Substitutions in a minibinder against ribosomal RNA small subunit methyltransferase E

The binder covered a patch on ribosomal RNA small subunit methyltransferase E from Oceanospirillales, made up of one face of a helix and the neighbouring strands and loops. It was a 79-residue minibinder that met this surface with two helices. All structures and binding outcomes described here came from computational prediction, and none was measured.

Target sequence: MPISRFHEAQPLAPGQTVDLSPETVQHIRALRLESGAAVVLFNGDGQDYQGELTLSGKKQATVAIKTEVAVESESPVAVRLGIGMSLGDRMEYAIQKATELGVLSITPLATERSELRLKGERAEKKQARWQQVAISAAEQCARARVPEVAPVQALADWLQTVPLTDLRLVLHHEHATRLQELPPPTAITALIGPEGGLSEQDLARAQAAGFTPVVLGPRVLRTETAPVALLSAVQALWGDY

Starting binder sequence: MSASSSHYSAGAAQDQAAMRILRLQLQALRQLAEALQEMLASGSVDDPADAREMIRIIARSQRRTRALLRRYRRRARAQ

Co-folded model of the target and the binder:
Amino acid sequence: MPISRFHEAQPLAPGQTVDLSPETVQHIRALRLESGAAVVLFNGDGQDYQGELTLSGKKQATVAIKTEVAVESESPVAVRLGIGMSLGDRMEYAIQKATELGVLSITPLATERSELRLKGERAEKKQARWQQVAISAAEQCARARVPEVAPVQALADWLQTVPLTDLRLVLHHEHATRLQELPPPTAITALIGPEGGLSEQDLARAQAAGFTPVVLGPRVLRTETAPVALLSAVQALWGDY
Amino acid sequence: MSASSSHYSAGAAQDQAAMRILRLQLQALRQLAEALQEMLASGSVDDPADAREMIRIIARSQRRTRALLRRYRRRARAQ
Repeated sequence: MPISRFHEAQPLAPGQTVDLSPETVQHIRALRLESGAAVVLFNGDGQDYQGELTLSGKKQATVAIKTEVAVESESPVAVRLGIGMSLGDRMEYAIQKATELGVLSITPLATERSELRLKGERAEKKQARWQQVAISAAEQCARARVPEVAPVQALADWLQTVPLTDLRLVLHHEHATRLQELPPPTAITALIGPEGGLSEQDLARAQAAGFTPVVLGPRVLRTETAPVALLSAVQALWGDY
Repeated sequence: MSASSSHYSAGAAQDQAAMRILRLQLQALRQLAEALQEMLASGSVDDPADAREMIRIIARSQRRTRALLRRYRRRARAQ
């Protein structure tokens, strides 16, 4: 039986017995695990913590941590995504799949054509939800590091924060370079527009910040498909495929 | 002994990769500025004030990129 992995947002170390969160206990009960079962915990530090489960009562469980193991599942190419915010489940899908494909970080962007307007407490709640999507995806795909989902940023502000040494890409259909024609990078920052695409002004801003327009084949990709295609190509060209 | 090529080679390879990307950026920014200048001269822009502001932003990006490239080139010459 494969050993189940669970995310726990707490310090973890061999020799400790830790209390599991209510969410993890609920998950363990759904999996019908019993006391004495071998389980793995991780908190995003790059380590898996192997231990033994003890159930106590209906909603309580502990894990006695025995060993830690470094997890070597991170891509050698750092990919940071800036994604124009989309409505509905499309943003969550993009985050989930980008995590599975080895993304380092994701920044939700307010662009001229973004329909979603988030400020204050609503922005914080949405970011927390999106971070939870990345955590759940890391749990399922066996990453021991969790991609950060950054706070929402305006595109113009985000462009000022991008490392100049990153290969800087913007997905765009016209006057675009093929990805394989670019110099091999160790780090990439990529901009993907919202469902309606980037406006002419936002595209010009990105290009003025040194972003190179790139195309991924001859067909127009939906916003939630674009991160999957980009990350797959990057991993095949320069990463861990 | 202190000139271990394996240590400096790893840092040198990363520095060379960074310099290639910085040169790509400068080339792309030059081409964009030239295109905007041509469009301004021919009257092909809808908003000339916006185009001129974009040219100023490009110039700022070029200055930052050149400064960083100079630092990498000095590091390479120091050895």

In the starting model, the binder's first helix ran from the target's Leu164 and Thr165, past Leu167, Arg168 and Pro183, to Gln207 and Ala208. Its second helix lay against the target's Ala204, Arg205 and Ala208 and reached back to Leu164 and Thr165. Each variant was made from, and compared with, the best design up to that point, called the parent.

Variant 1. The binder received aspartate in place of Arg20 and leucine in place of Ser61. Arg20, in the first helix, had grazed the target's Pro183, while Ser61, in the second, had hydrogen-bonded to the backbone of Ala208. Were these substitutions adopted, the target would be held far more weakly, by prediction, so the parent was kept. No reliable pose emerged. Leucine's side chain cannot hydrogen-bond, which may have mattered, but the charge reversal at position 20 could also have contributed.

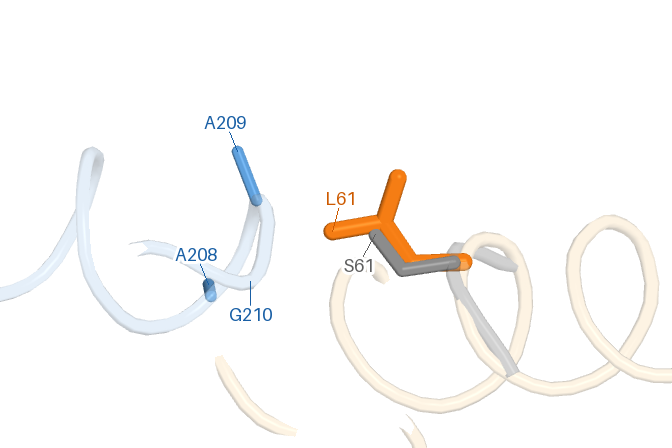
Leucine in place of Ser61, laid onto the parent's pose near target Ala208, Ala209 and Gly210, with the old side chain gray, the new one orange and target residues blue. The close-ups each come from a single predicted structure, whose polar contacts are dashed; the text goes by what most predictions agree on, which may be fewer bonds.

Variant 2. Serine was put in place of Gln25 and aspartate in place of Glu38, both in the first helix. Gln25 had hydrogen-bonded to and rested against the target's Arg168, whereas Glu38 had no regular contact. Predicted binding was far weaker than that of the parent, which was retained. The model could not place the variant with confidence. Serine was probably too short to reach glutamine's partner, although the two substitutions were not separated.

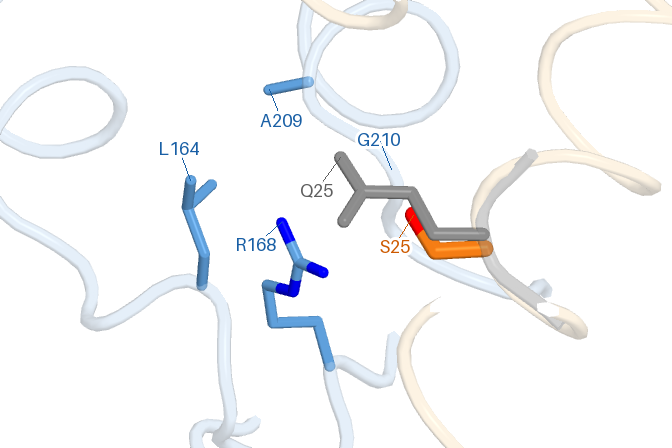
Serine in place of Gln25, laid onto the parent's pose near target Leu164, Arg168, Ala209 and Gly210.

Variant 3. Phenylalanine was put in place of Leu32, a first-helix residue that had lain against the target's Gln207 and Ala208. The prediction came out better, and the variant became the parent. The ring contacted Ala204 and Gln207 on the target helix. Small alanine side chains leave a helix face open, and a broad aromatic ring plausibly covered it better than leucine had.

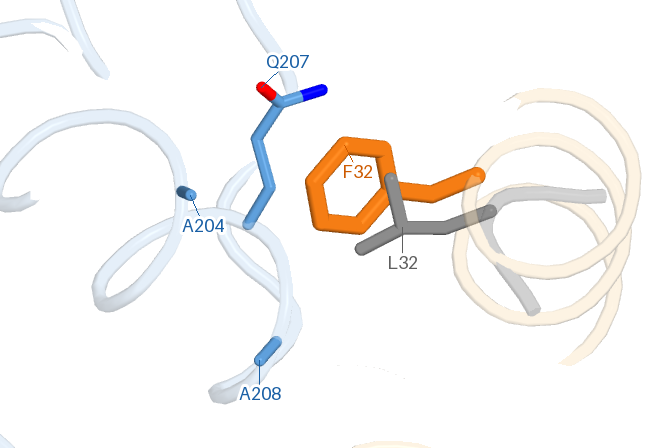
Phenylalanine in place of Leu32, with target Ala204, Gln207 and Ala208.

Variant 4. Valine was put in place of Met54, which had extended from the second helix to the target's Ala204 and Arg205. This substitution greatly improved predicted binding and was carried forward. Valine touched only Ala204, while the binder's Asp50 gave up a hydrogen bond to the target's Gln201 and formed a salt bridge with Arg205. The shorter side chain apparently kept a nonpolar contact while leaving room for the charges to pair.

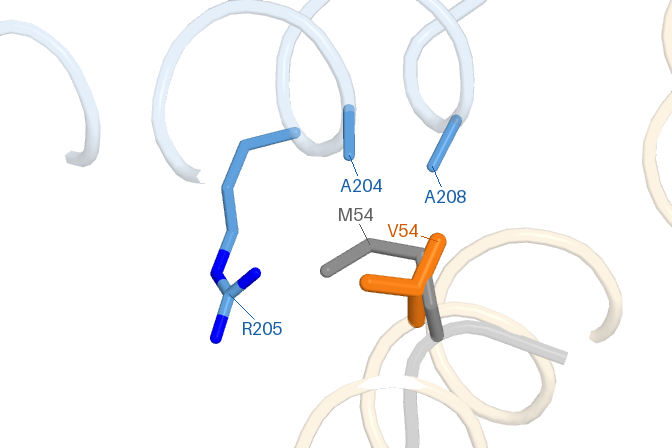
Valine in place of Met54, with target Ala204, Arg205 and Ala208.

Variant 5. The binder received lysine in place of Asp46, a loop residue with no lasting target contact, and asparagine in place of Ser61, which had bonded to the backbone of the target's Ala208. The pair was a predicted gain for binding, and both entered the parent. Asn61 kept the hydrogen bond, and Lys46 stayed clear of the target. The binder's Gln25 exchanged a backbone hydrogen bond with the target's Asp166 for one with Gly210, against which it also settled. A small shift in seating may have helped, but neither substitution could be credited alone.

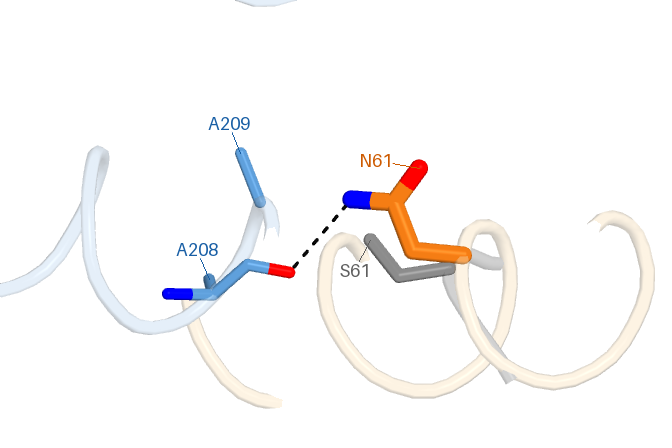
Asparagine in place of Ser61, with target Ala208 and Ala209.

Variant 6. Glutamate was put in place of Gln27, a first-helix residue without a consistent target contact. Against the parent, predicted binding was about equivalent, and the substitution was not kept. Glu27 also found no partner, so its charge presumably lay too far from the target to matter.

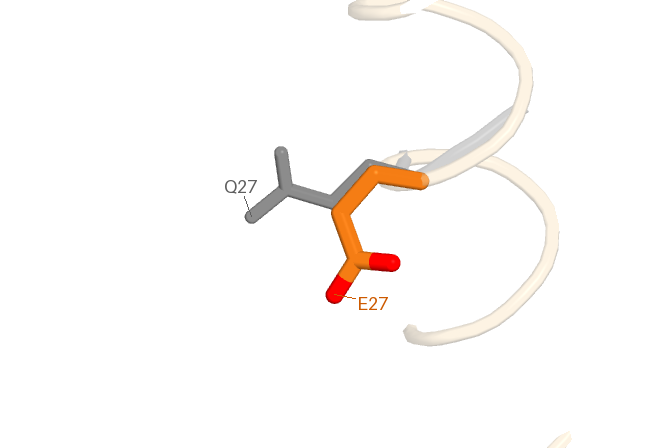
Glutamate in place of Gln27, with no target residue close enough to be drawn.

Variant 7. The binder received arginine in place of Ala18, proline in place of Ile21 and glutamine in place of Glu53. On the target, Ala18 had touched Thr165, Ile21 had rested on Leu167 and Pro183, and Glu53 had brushed Arg205. With all three, the target was predicted to be held far more weakly, and the parent stood. Arg18 and Pro21 both lay against Thr165, Gln53 made no regular contact, and the binder's Gln25 moved from the target's Gly210 to the backbone of Leu164 and Asp166. Proline lacks the amide hydrogen needed within a helix and may have distorted the first helix, though its effect was not isolated.

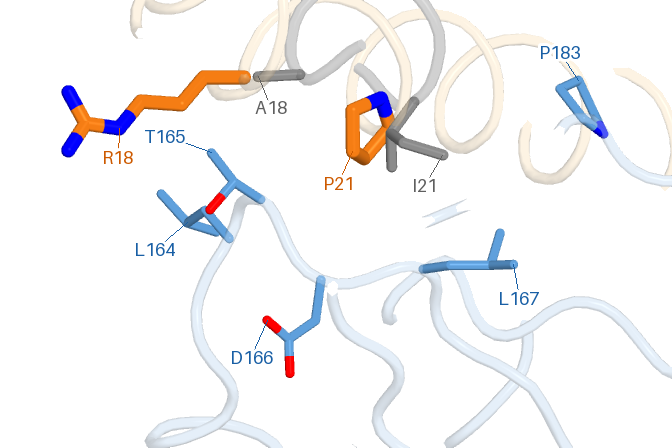
Proline in place of Ile21 and arginine in place of Ala18, with target Leu164, Thr165, Asp166, Leu167 and Pro183.

Variant 8. Glutamate was put in place of Gln25, tryptophan in place of Leu29 and leucine in place of Arg64. Gln25 had hydrogen-bonded to the target's Arg168 and Gly210 backbone, Leu29 had touched Ala208, and Arg64 had lain along Leu164. Computed binding was far weaker than the parent's, and the variant was dropped. It gave no dependable pose. Glutamate cannot donate a side-chain hydrogen bond to a backbone carbonyl as glutamine can, and tryptophan may have crowded the interface, but the cause remained unresolved.

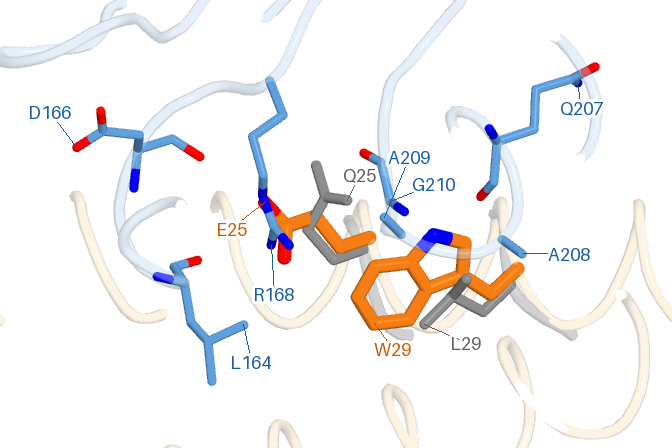
Glutamate in place of Gln25 and tryptophan in place of Leu29, laid onto the parent's pose near target Leu164, Asp166, Arg168 and Gln207 to Gly210.

Variant 9. Arginine was put in place of Gln14, which sat early in the first helix without a regular target contact. The prediction showed essentially no difference, and the parent was unchanged. Arg14 likewise engaged nothing, suggesting that the position lay outside the interface.

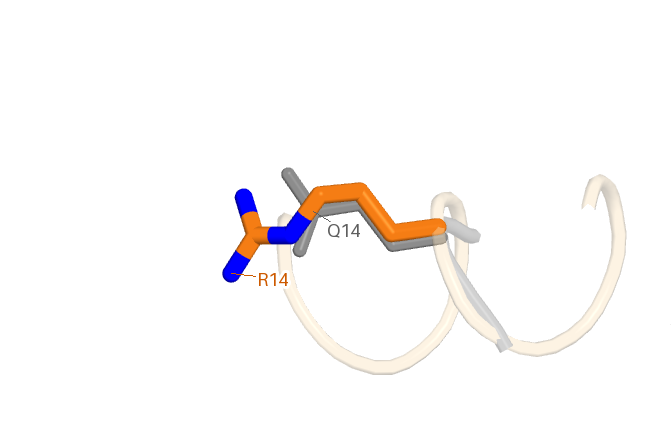
Arginine in place of Gln14, with no target residue near enough to be shown.

Variant 10. The binder received leucine in place of Ile21, alanine in place of Phe32 and threonine in place of Lys46. Ile21 had contacted the target's Leu167 and Pro183, Phe32 had by now spanned Ala204, Gln207 and Ala208, and Lys46 had been free. Together the substitutions severely impaired predicted binding and were discarded. Leu21 kept both partners and Thr46 remained free, but Ala32 reached only Gln207. The binder's Ala18 and Leu22 also lost their hold on the target's Leu164–Thr165 loop. Removal of the ring was the likeliest cause, in keeping with variant 3, though it was not tested alone.

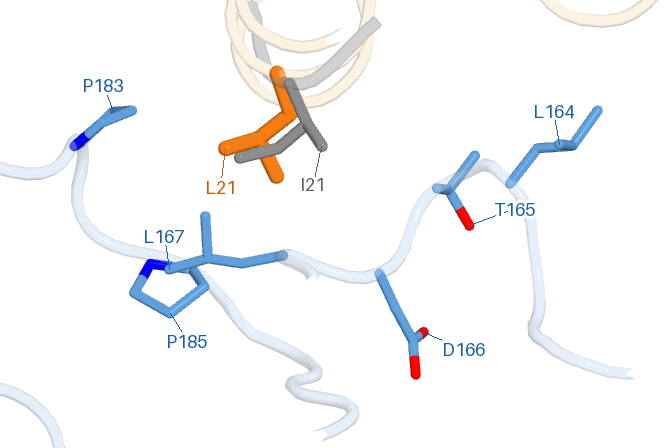
Leucine in place of Ile21, with target Leu164 to Leu167, Pro183 and Pro185.

Variant 11. Valine was put in place of Ile21, which had rested on the target's Leu167 and Pro183. The substitution was roughly neutral for predicted binding, and isoleucine was retained. Val21 touched Thr165 instead, and the binder's Asp50 no longer lay against the target's Gln201. Position 21 evidently tolerated a smaller nonpolar side chain with a different partner.

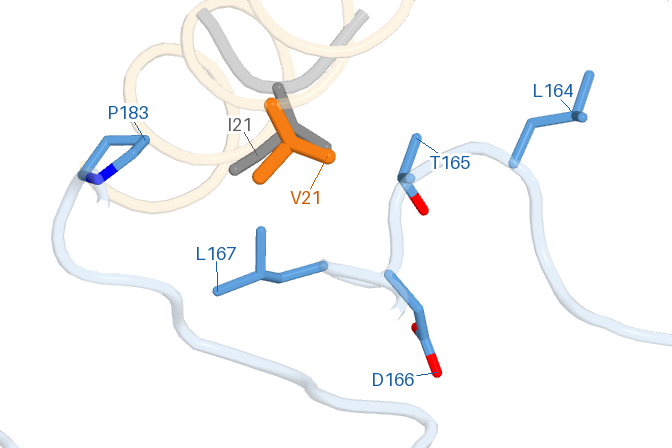
Valine in place of Ile21, with target Leu164 to Leu167 and Pro183.

Variant 12. Glutamate was put in place of Ile58, a second-helix residue seated on the target's Ala208. Relative to the parent, predicted binding was far weaker, and the variant was set aside. No credible pose was obtained. The substitution probably forced a carboxylate against the alanine's methyl group, where it would lose water without gaining a compensating charge.

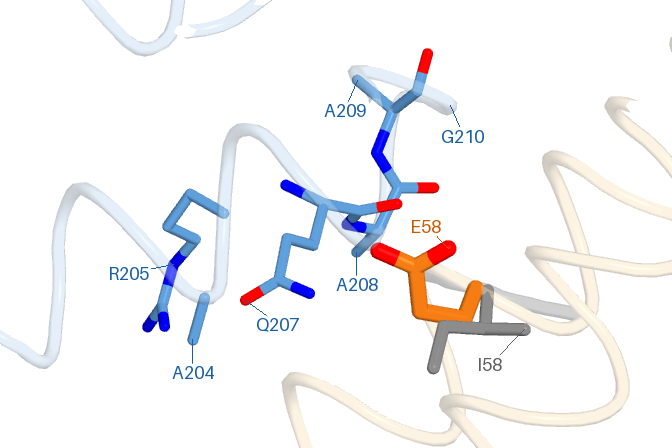
Glutamate in place of Ile58, laid onto the parent's pose near target Ala204, Arg205 and Gln207 to Gly210.

Variant 13. The binder received phenylalanine in place of Leu29 and alanine in place of both Asp50 and Val54. On the target, Leu29 had touched Ala208, Asp50 had contacted Gln201 and paired with Arg205, and Val54 had rested on Ala204. Adopting this set was predicted to loosen the hold on the target, so the parent was kept. Phe29 lay against Ala209 and Gly210, Ala50 had no partner, and Ala54 only skimmed Ala208. The lost salt bridge and thinner packing plausibly outweighed anything the ring added.

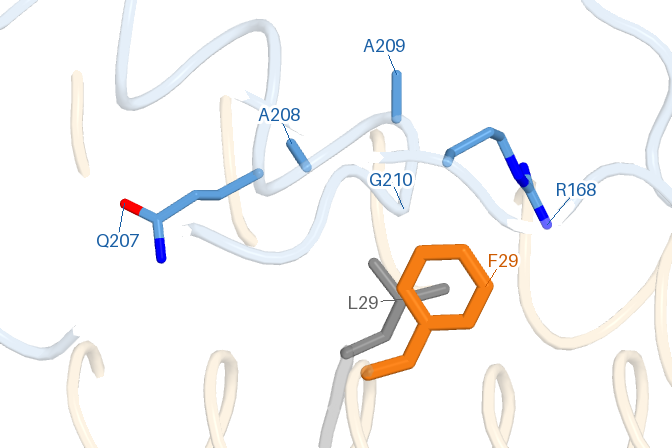
Phenylalanine in place of Leu29, with target Arg168 and Gln207 to Gly210.

Variant 14. Asparagine was put in place of Asp50, the second-helix residue that had touched the target's Gln201 and formed the salt bridge with Arg205. Modelled binding was weaker than that of the parent, which remained in place. Asn50 made only a glancing contact with Gln201, and the bridge was gone. Because the two side chains are nearly the same size, the result pointed to the negative charge as the useful feature.

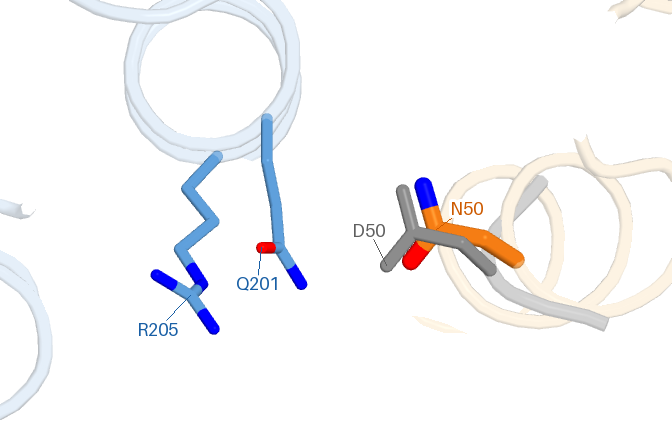
Asparagine in place of Asp50, with target Gln201 and Arg205.

Variant 15. Glycine was put in place of Arg64, which had reached from the second helix to the target's Leu164. The prediction was worse, and arginine was retained. Gly64 scarcely met Leu164. The hydrocarbon portion of arginine had probably served as a packing surface, and glycine may also have destabilized the helix.

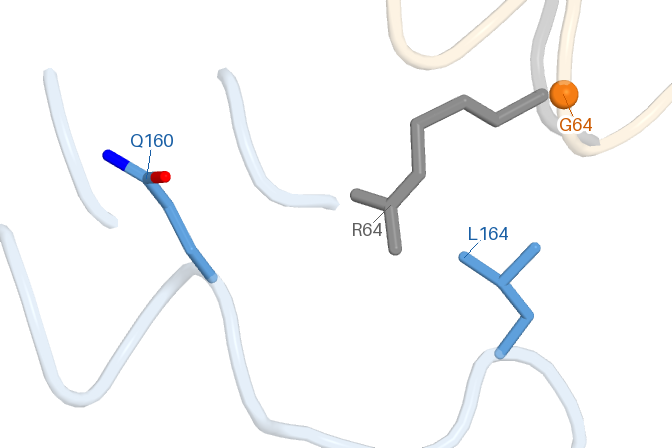
Glycine in place of Arg64, with target Gln160 and Leu164.

Variant 16. Methionine was put in place of Gln25, which had contacted the target's Arg168 and Gly210 through both packing and hydrogen bonds. The substitution sharply impaired predicted binding and was not adopted. The model found no convincing pose. Methionine offers similar length without the amide, so this single change suggested that the hydrogen bonds were central, consistent with the variants carrying serine or glutamate here.

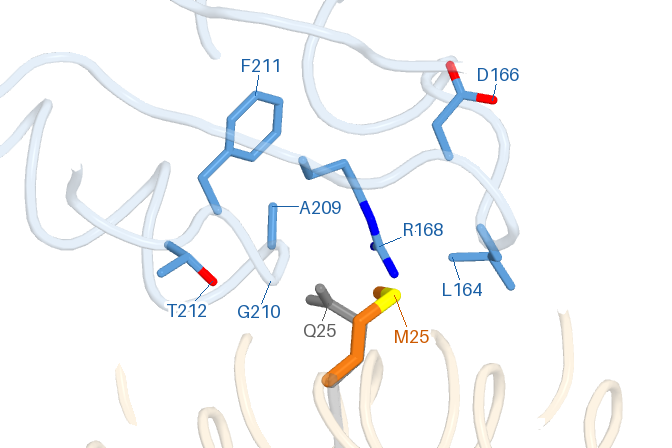
Methionine in place of Gln25, laid onto the parent's pose near target Leu164, Asp166, Arg168 and Ala209 to Thr212.

Variant 17. Arginine was put in place of Ala17, a first-helix residue with no sustained target contact. The substitution was about neutral for computed binding and was not carried forward. Arg17 reached the target's Thr186, but a peripheral contact by a flexible side chain apparently added little.

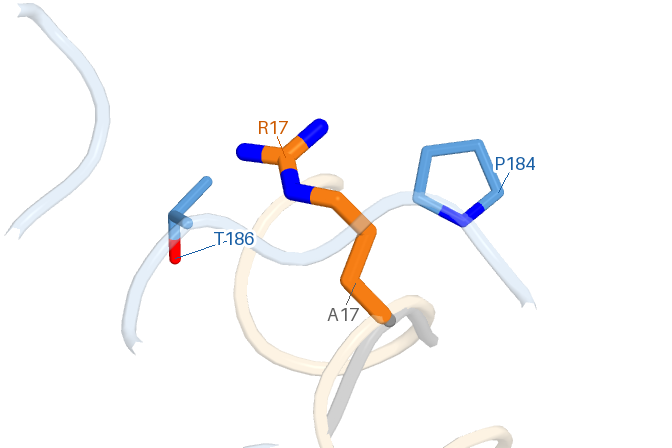
Arginine in place of Ala17, with target Pro184 and Thr186.

Variant 18. The binder received phenylalanine in place of Leu24, methionine in place of Leu29 and threonine in place of Ile58. Leu24 had touched the target's Pro183, and the other two had touched Ala208. Against the parent, predicted binding was stronger, and all three were kept. Phe24 nestled among the target's Leu167, Leu182, Pro183 and Thr212, Met29 lay on Gly210, and the compact, uncharged Thr58 stayed on Ala208. The binder's Ile21 gained Pro185 and Gln25 gained a hydrogen bond to the Arg168 backbone, although lesser contacts, including that of Ala18 with Thr165, lapsed. Fuller coverage of a largely nonpolar patch by the ring was a plausible explanation, but no variant isolated it.

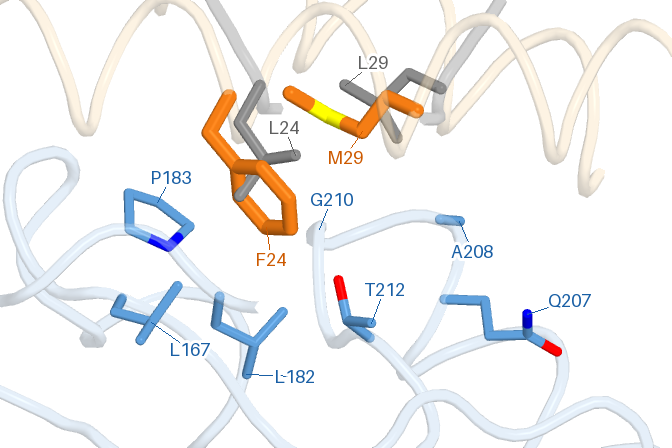
Phenylalanine in place of Leu24 and methionine in place of Leu29, with target Leu167, Leu182, Pro183, Gln207, Ala208, Gly210 and Thr212.

Variant 18 was the best design overall, with a confidently modelled interface and far stronger predicted binding than the start. It carried the new residues Phe24, Met29, Phe32, Lys46, Val54, Thr58 and Asn61.

Final binder sequence: MSASSSHYSAGAAQDQAAMRILRFQLQAMRQFAEALQEMLASGSVKDPADAREVIRITARNQRRTRALLRRYRRRARAQ

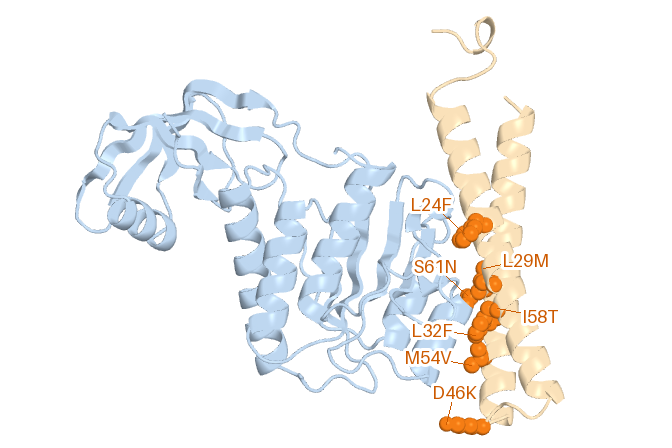
The whole final complex, with the target pale blue, the binder pale orange and side chains that differ from the start shown as orange spheres.

The predictions favored a binder that combined nonpolar packing with well-placed polar anchors. One anchor was glutamine at binder position 25, hydrogen-bonded to the backbone of the target's Arg168 and Gly210. Another was a negative charge at position 50, facing the target's Arg205, with a compact valine nearby at position 54 on Ala204. The better designs also kept a small hydrogen-bond donor at position 61 for the backbone of the target's Ala208.

For packing, the predictions favored an aromatic ring at binder position 32 over the target's Ala204, Gln207 and Ala208, and an uncharged side chain at position 58. A second ring at position 24, against the target's Leu167 and Pro183, and methionine at position 29 were supported only as part of a combination. Isoleucine or valine served at position 21, and the long arginine at position 64 was preferred to glycine beside the target's Leu164.

The predictions argued against replacing the binder's Gln25, neutralizing Asp50, placing a carboxylate against the target's Ala208 or stripping the side chain from position 64. Proline at binder position 21, alanine at 32 and leucine at 61 appeared only in combinations predicted to bind far more weakly. The substitutions tried at binder positions 14, 17 and 27, at or beyond the edge of the interface, made little predicted difference.